The target is a glyoxalase from Microbacterium protaetiae.

Target sequence: MLVKRVNVKTALHRIVISVRSTQAAVGFYRDLLGLTTEAGPQMTRLSDRTIEILLHERSSRPSDLSVALSFRVADLDETCSTWERSGGTVVDPPEQQPWGEWTAVVREPDGHLVCLTQ

Starting binder sequence: SKEAIRREIRELQDEVQELKEEKAEKDEEFRAAGGGPKADWIESYIHALIVAIGFAKADIMDLEVELNN

Folding the sequences together gives this model.
Amino acid sequence: MLVKRVNVKTALHRIVISVRSTQAAVGFYRDLLGLTTEAGPQMTRLSDRTIEILLHERSSRPSDLSVALSFRVADLDETCSTWERSGGTVVDPPEQQPWGEWTAVVREPDGHLVCLTQ
Amino acid sequence: SKEAIRREIRELQDEVQELKEEKAEKDEEFRAAGGGPKADWIESYIHALIVAIGFAKADIMDLEVELNN
Repeated sequence: MLVKRVNVKTALHRIVISVRSTQAAVGFYRDLLGLTTEAGPQMTRLSDRTIEILLHERSSRPSDLSVALSFRVADLDETCSTWERSGGTVVDPPEQQPWGEWTAVVREPDGHLVCLTQ
Repeated sequence: SKEAIRREIRELQDEVQELKEEKAEKDEEFRAAGGGPKADWIESYIHALIVAIGFAKADIMDLEVELNN
């Protein structure tokens, strides 16, 4: 009875917000909404305690002003294979990053980008 | 026009290449940083580059659909 399978559940892990102006975005997220901000060399990070929220300043095209969610998943290869078999789009297949994490980029059914990590 | 769409695809393809080159540089900077706050910020920036590459690729996919209609 005491032994249970440990479930690795999908969890929201990271959000990337493409913005035209970091200053304007900080005015909204920090000054209006009260989120904590930390300025880095190339980016500004908004914080709660559990989710990394990144403001990435971009030259504007309308499509560049999107929000990308990143979810940690239990089995990235299986998730991407299942999605593709279902007719889903995998934009970038699983690739290992220099810190050892695996990442992929898919499109969800309405065409929004979703990053998946393991 | 179809020619305008083709030009936009080429510009996006150039953007994908530029972003991939920047990511490769940041991958090497991450490896050289040896951990700590500097490596942490580089890691976060690589995540943003992965997303930016994804947006450009998705735009190309959408424009390719439009071109073939």

All structures and binding effects described here are computed predictions, not experimental measurements.

## Trial 1: Y45F, H47M, D62Q

With Y45F, H47M and D62Q in helix 2, the binder is predicted to bind much more weakly. Position 45 loses contact with target Q42 and M43. Methionine at 47 lies against target W99 and T103 but lacks the histidine's hydrogen bonds to R14 and E101, and the salt bridge from 62 to target R107 fades to a glancing contact. The losses probably add up, and the starting design remains the incumbent.

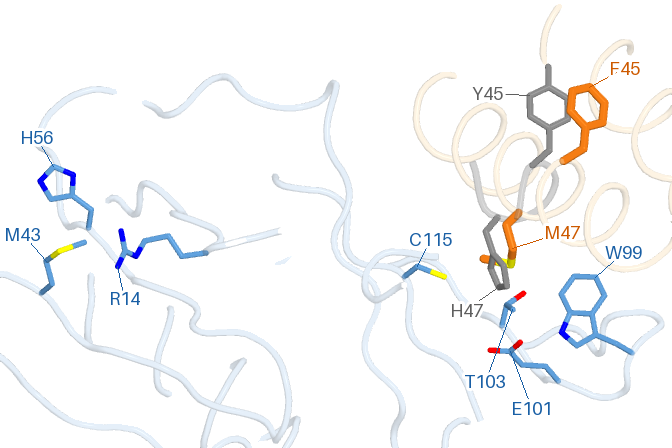
H47M and Y45F near target R14, M43, W99 and E101, with old side chains gray, new ones orange and target residues blue. Here and below, any dashes link polar atoms that lie close in one sampled model; the discussion ignores those that don't recur across predictions.

## Trial 2: E43H, A48G

E43H and A48G are expected to hurt badly and are dropped. In the incumbent, these helix 2 residues rest against the target, E43 on W99 and A48 on M43 and H56. The variant cannot be placed reliably. Glycine removes a packing methyl group and tends to loosen helices, which may contribute.

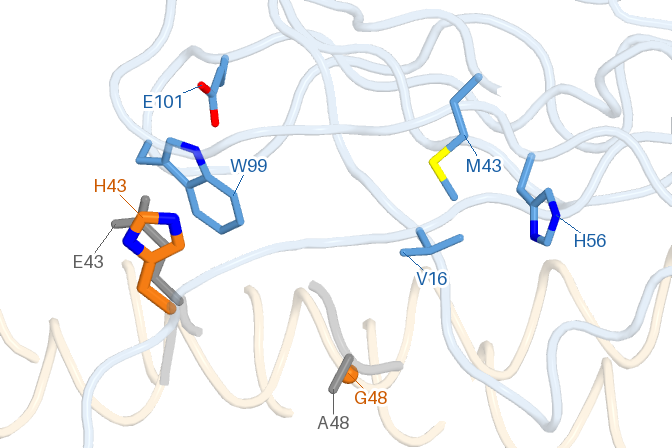
E43H and A48G with target M43, H56, W99 and E101.

## Trial 3: D59N

The single substitution D59N is predicted to be advantageous and enters the incumbent. The aspartate, late in helix 2, hydrogen-bonds to target S63 but holds its charge close to target D64. Asparagine gives up that bond and only grazes target L65, so the gain probably comes from relieving this local repulsion.

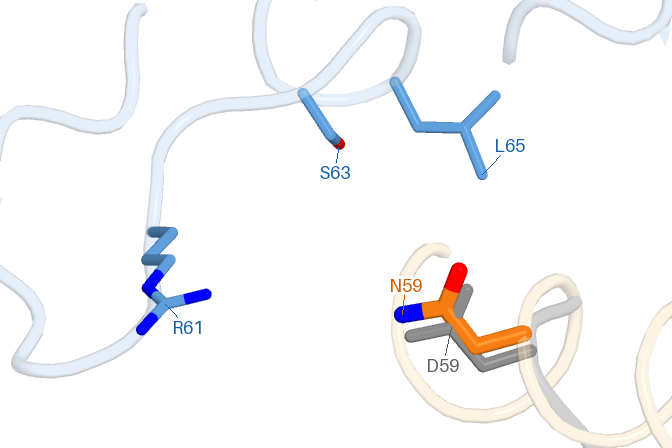
D59N beside target R61, S63 and L65.

## Trial 4: H47N, K57M

H47N with K57M makes the design far less likely to bind, by the model, and the incumbent stands. Binder H47 contacts target R14 and W99, while K57 lies along target V91 and forms a salt bridge with D92. The new contacts are uncertain, but losing both a ring and a paired charge plausibly weakens separate stretches of helix 2's interface.

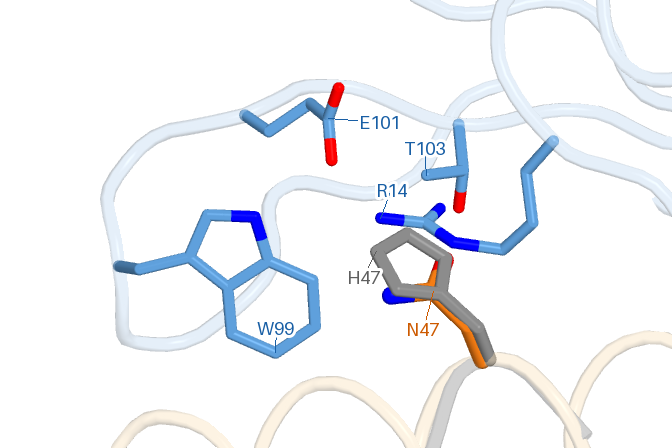
H47N among target R14, W99, E101 and T103.

## Trial 5: A52F, G54K, K57L

A52F, G54K and K57L together are predicted to be severely damaging, so none is kept. On helix 2, A52 sits just within reach of target H56 and R58, and G54 faces target V91, V105 and L113. The model finds no convincing arrangement for the variant. Larger side chains may not fit here, and leucine cannot keep the salt bridge to target D92.

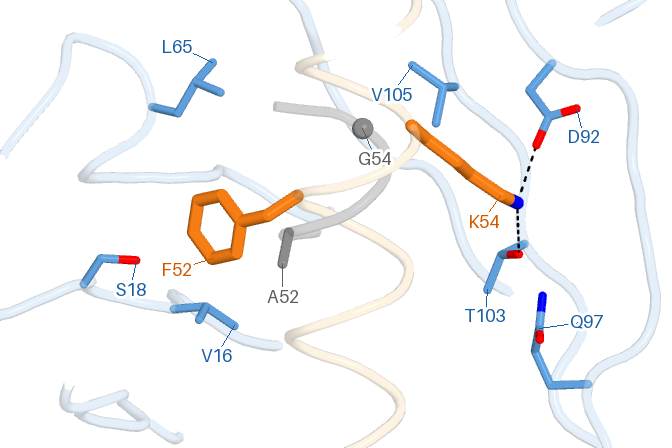
G54K and A52F with target V16, L65, D92 and V105.

## Trial 6: W41F, H47F

A design carrying W41F and H47F is predicted to bind more tightly and becomes the incumbent. Early in helix 2, F41 keeps most of the tryptophan's contacts, including target E38, M43 and R45. F47 trades a hydrogen bond to target R14 and contact with W99 for broad packing across the target's strands, at R14, V16, L54, S70, T103, C115 and T117. A nonpolar ring filling this partly hydrophobic surface is a likely explanation, though neither substitution is tested alone.

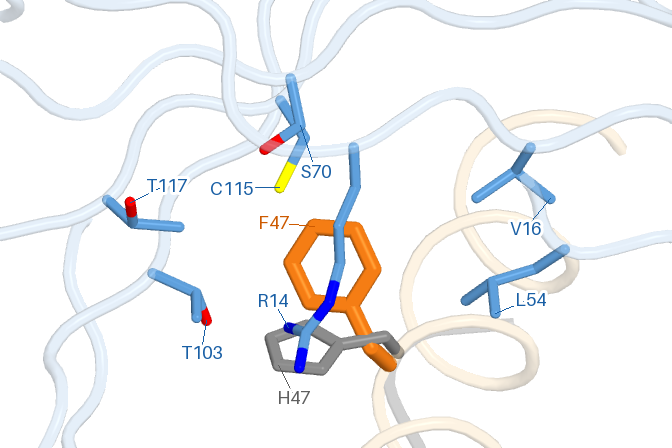
H47F among target R14, V16, L54, S70, T103, C115 and T117.

## Trial 7: E22Q, I46T, L49K

Predicted binding is much worse with E22Q, I46T and L49K, and the incumbent is unchanged. T46 still meets target W99, though with less nonpolar surface to offer. Positions 22, in helix 1, and 49, in helix 2, lose faint contacts with target Q42 and H56, respectively. A salt bridge between binder E43 and target R14 also disappears, so some of the harm may be indirect.

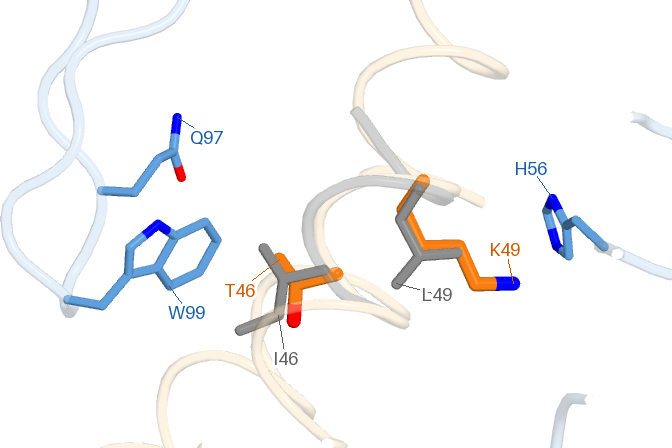
I46T and L49K near target H56, Q97 and W99.

## Trial 8: A48Y, I50N

Combining A48Y with I50N is expected to hurt greatly, and both are discarded. Midway along helix 2, A48 touches target H56 and I50 leans on target Q97. The variant has no dependable placement. Tyrosine may crowd a space suited to alanine, while asparagine may pack less well than isoleucine.

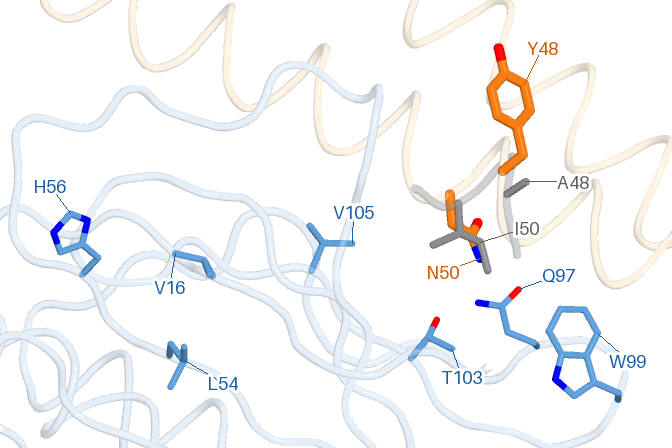
I50N and A48Y with target L54, H56, Q97 and T103.

## Trial 9: D27N, D62N

D27N and D62N are expected to help, and both carry forward. In helix 1, N27 keeps the contact with target P98. Near the end of helix 2, N62 replaces a salt bridge to target R107 with a hydrogen bond. These contacts do not explain the gain, although reducing the acidic binder's negative charge might.

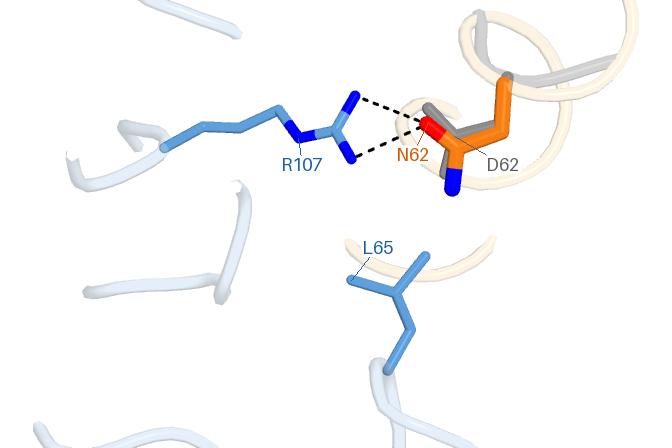
D62N beside target L65 and R107.

## Trial 10: E43D, V51Y

The variant with E43D and V51Y is predicted to bind far more weakly and is set aside. The incumbent's E43 forms a salt bridge with target R14 and a hydrogen bond with W99, and its V51 sits against target V16. No reliable complex emerges after the change. Aspartate has a shorter reach, and tyrosine may be too large to fit between helix 2 and the target's strands.

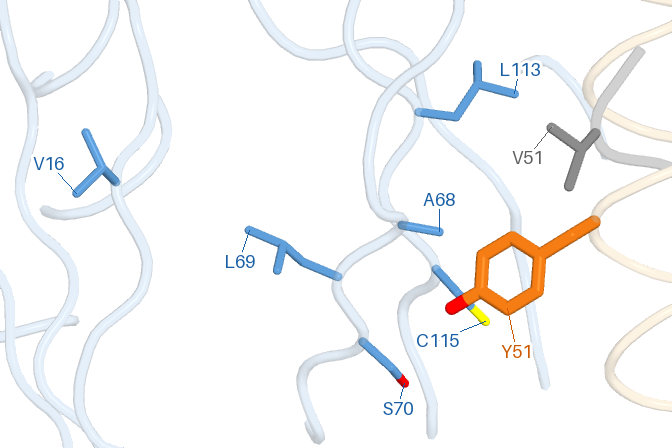
V51Y among target V16, A68, S70, L113 and C115.

## Trial 11: E43K, F55M, N59E

E43K, F55M and N59E yield a new incumbent that is predicted to bind better. M55 preserves the phenylalanine's contacts with target L65, S66, V67, A68 and L113, E59 stays against target L65, and binder V51 gains contact with target C115. K43 still touches target W99 but replaces the salt bridge to R14 with a like-charge encounter. Flexible methionine may let helix 2 settle better, but the contacts give no clear explanation. Unlike the original aspartate, the longer glutamate at 59 shows no close approach to target D64.

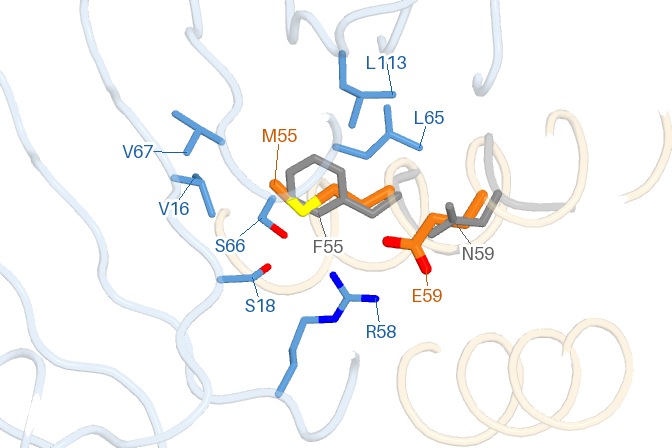
F55M and N59E near target L65, S66, V67 and L113.

## Trial 12: I46K

On its own, I46K is predicted to be highly damaging, so isoleucine stays. Lysine still lies against target W99 and adds a hydrogen bond to target Q97. Meanwhile, binder K23 loses its own bond to that glutamine and pairs with target E95. The new polar contacts apparently cannot make up for losing a branched hydrophobic side chain beside the tryptophan, a reading consistent with I46T in trial 7.

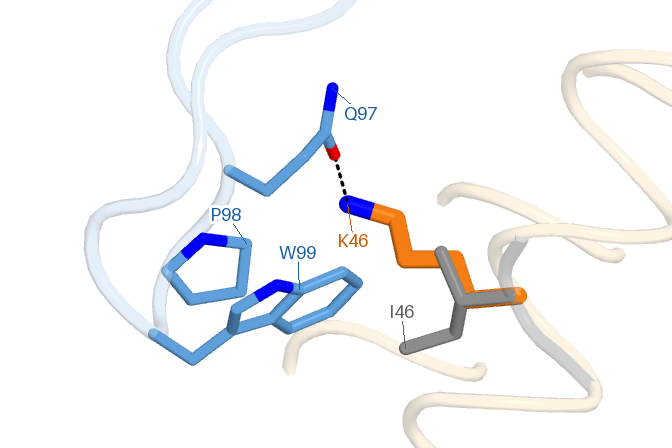
I46K beside target Q97, P98 and W99.

## Trial 13: I53V, A56V

I53V and A56V are predicted to be tolerated, with binding about the same, and the incumbent is retained. Before and after, position 53 only brushes target D92, and position 56 does the same with target R58. These helix 2 sites seem peripheral enough to accept modest changes in size.

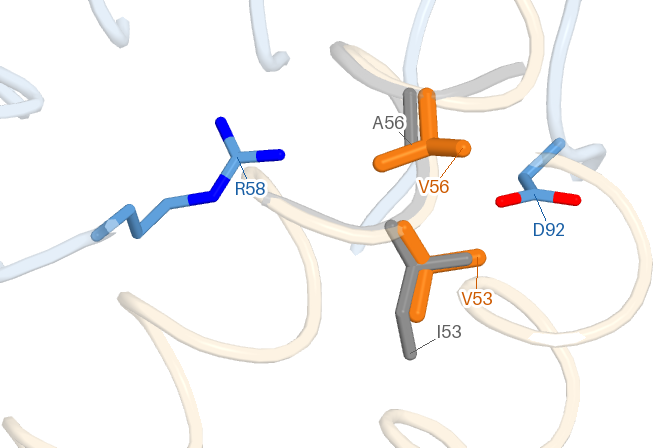
I53V and A56V with target R58 and D92.

## Trial 14: G54F, A58F

By the model, G54F and A58F leave the design much less likely to bind, and neither is adopted. Binder G54 lightly contacts target V91, D92, V105 and L113, while A58 nestles against target L65 and R107. The variant's position is unresolved, but the rings may hold helix 2 away from the target. Limited room at 54 would also fit G54K in trial 5.

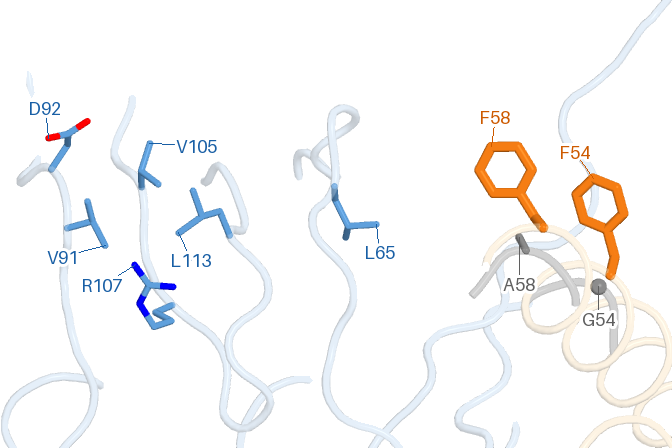
A58F and G54F among target L65, V91, V105, R107 and L113.

## Trial 15: F30V, I50M, A52Y

With F30V, I50M and A52Y, the design is predicted to bind far worse, leaving the incumbent in place. F30 in helix 1 covers target P98 and W99, I50 meets target Q97, and A52 skims target H56 and R58. The new contacts cannot be trusted. Valine may cover the target loop poorly, and tyrosine may crowd position 52, as suspected for phenylalanine in trial 5.

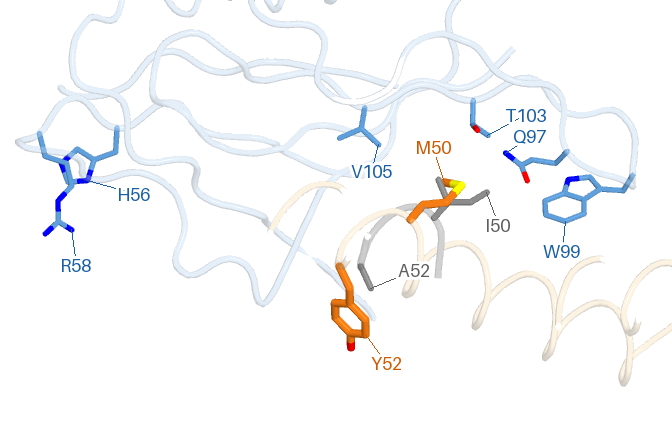
I50M and A52Y near target H56, R58, Q97 and W99.

## Trial 16: M55E

M55E alone is expected to hurt substantially and is rejected. Glutamate keeps contact with target L113 but loses the stretch from L65 to A68. Elsewhere, binder Y45 loses a hydrogen bond to target Q42. The largely nonpolar patch around position 55 accommodates phenylalanine or methionine, and probably offers little to offset the cost of burying a charge.

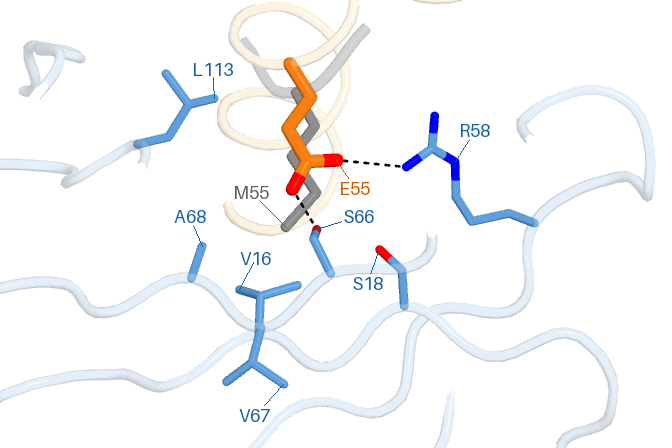
M55E with target S66, V67, A68 and L113.

## The best design and what the target favors

The best design is the incumbent from trial 11, predicted to bind far more tightly than the start and modelled with a confident interface. It carries D27N, W41F, E43K, H47F, F55M, D59E (by way of asparagine) and D62N.

Final binder sequence: SKEAIRREIRELQDEVQELKEEKAEKNEEFRAAGGGPKADFIKSYIFALIVAIGMAKAEIMNLEVELNN

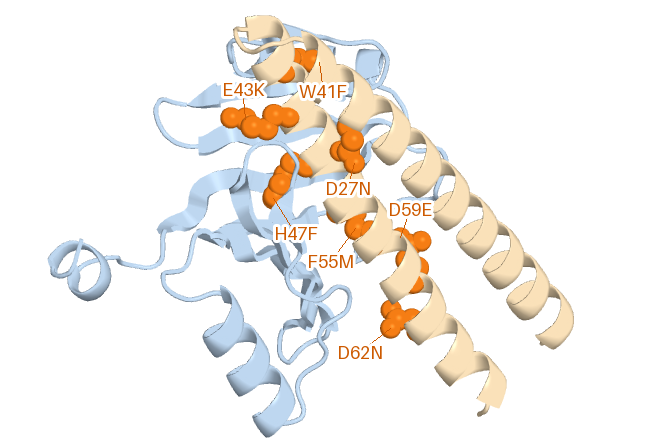
The whole final complex, with the target pale blue, the binder pale orange and side chains that differ from the start as orange spheres.

The predictions favor a binder that lays a mostly nonpolar face of helix 2 across the target's strands. F47 packs broadly around target V16, L54 and C115, with the compact V51 alongside. An aromatic residue at 41 covers target M43 and R45, and a hydrophobic one at 55 meets target L65 to A68 and L113. Binder F30, I46 and I50 cover the target's Q97 to W99 segment. Single substitutions support the nonpolar preference at 46 and 55, whereas evidence for the others comes from contacts and combined changes.

Polar contacts surround this core in the final model: binder E15 with target R58, K23 with Q97, D40 and S44 with R45, Y45 with Q42, K57 with D92, and N62 with R107. Not every salt bridge appears necessary, since those at 43 and 62 are lost in designs predicted to bind better.

The predictions argue against lysine at 46, glutamate at 55 and aspartate at 59. Less directly, they favor keeping 48, 51, 52, 54 and 58 small, since every trial that puts a bulky side chain at any of these positions is predicted to bind much worse.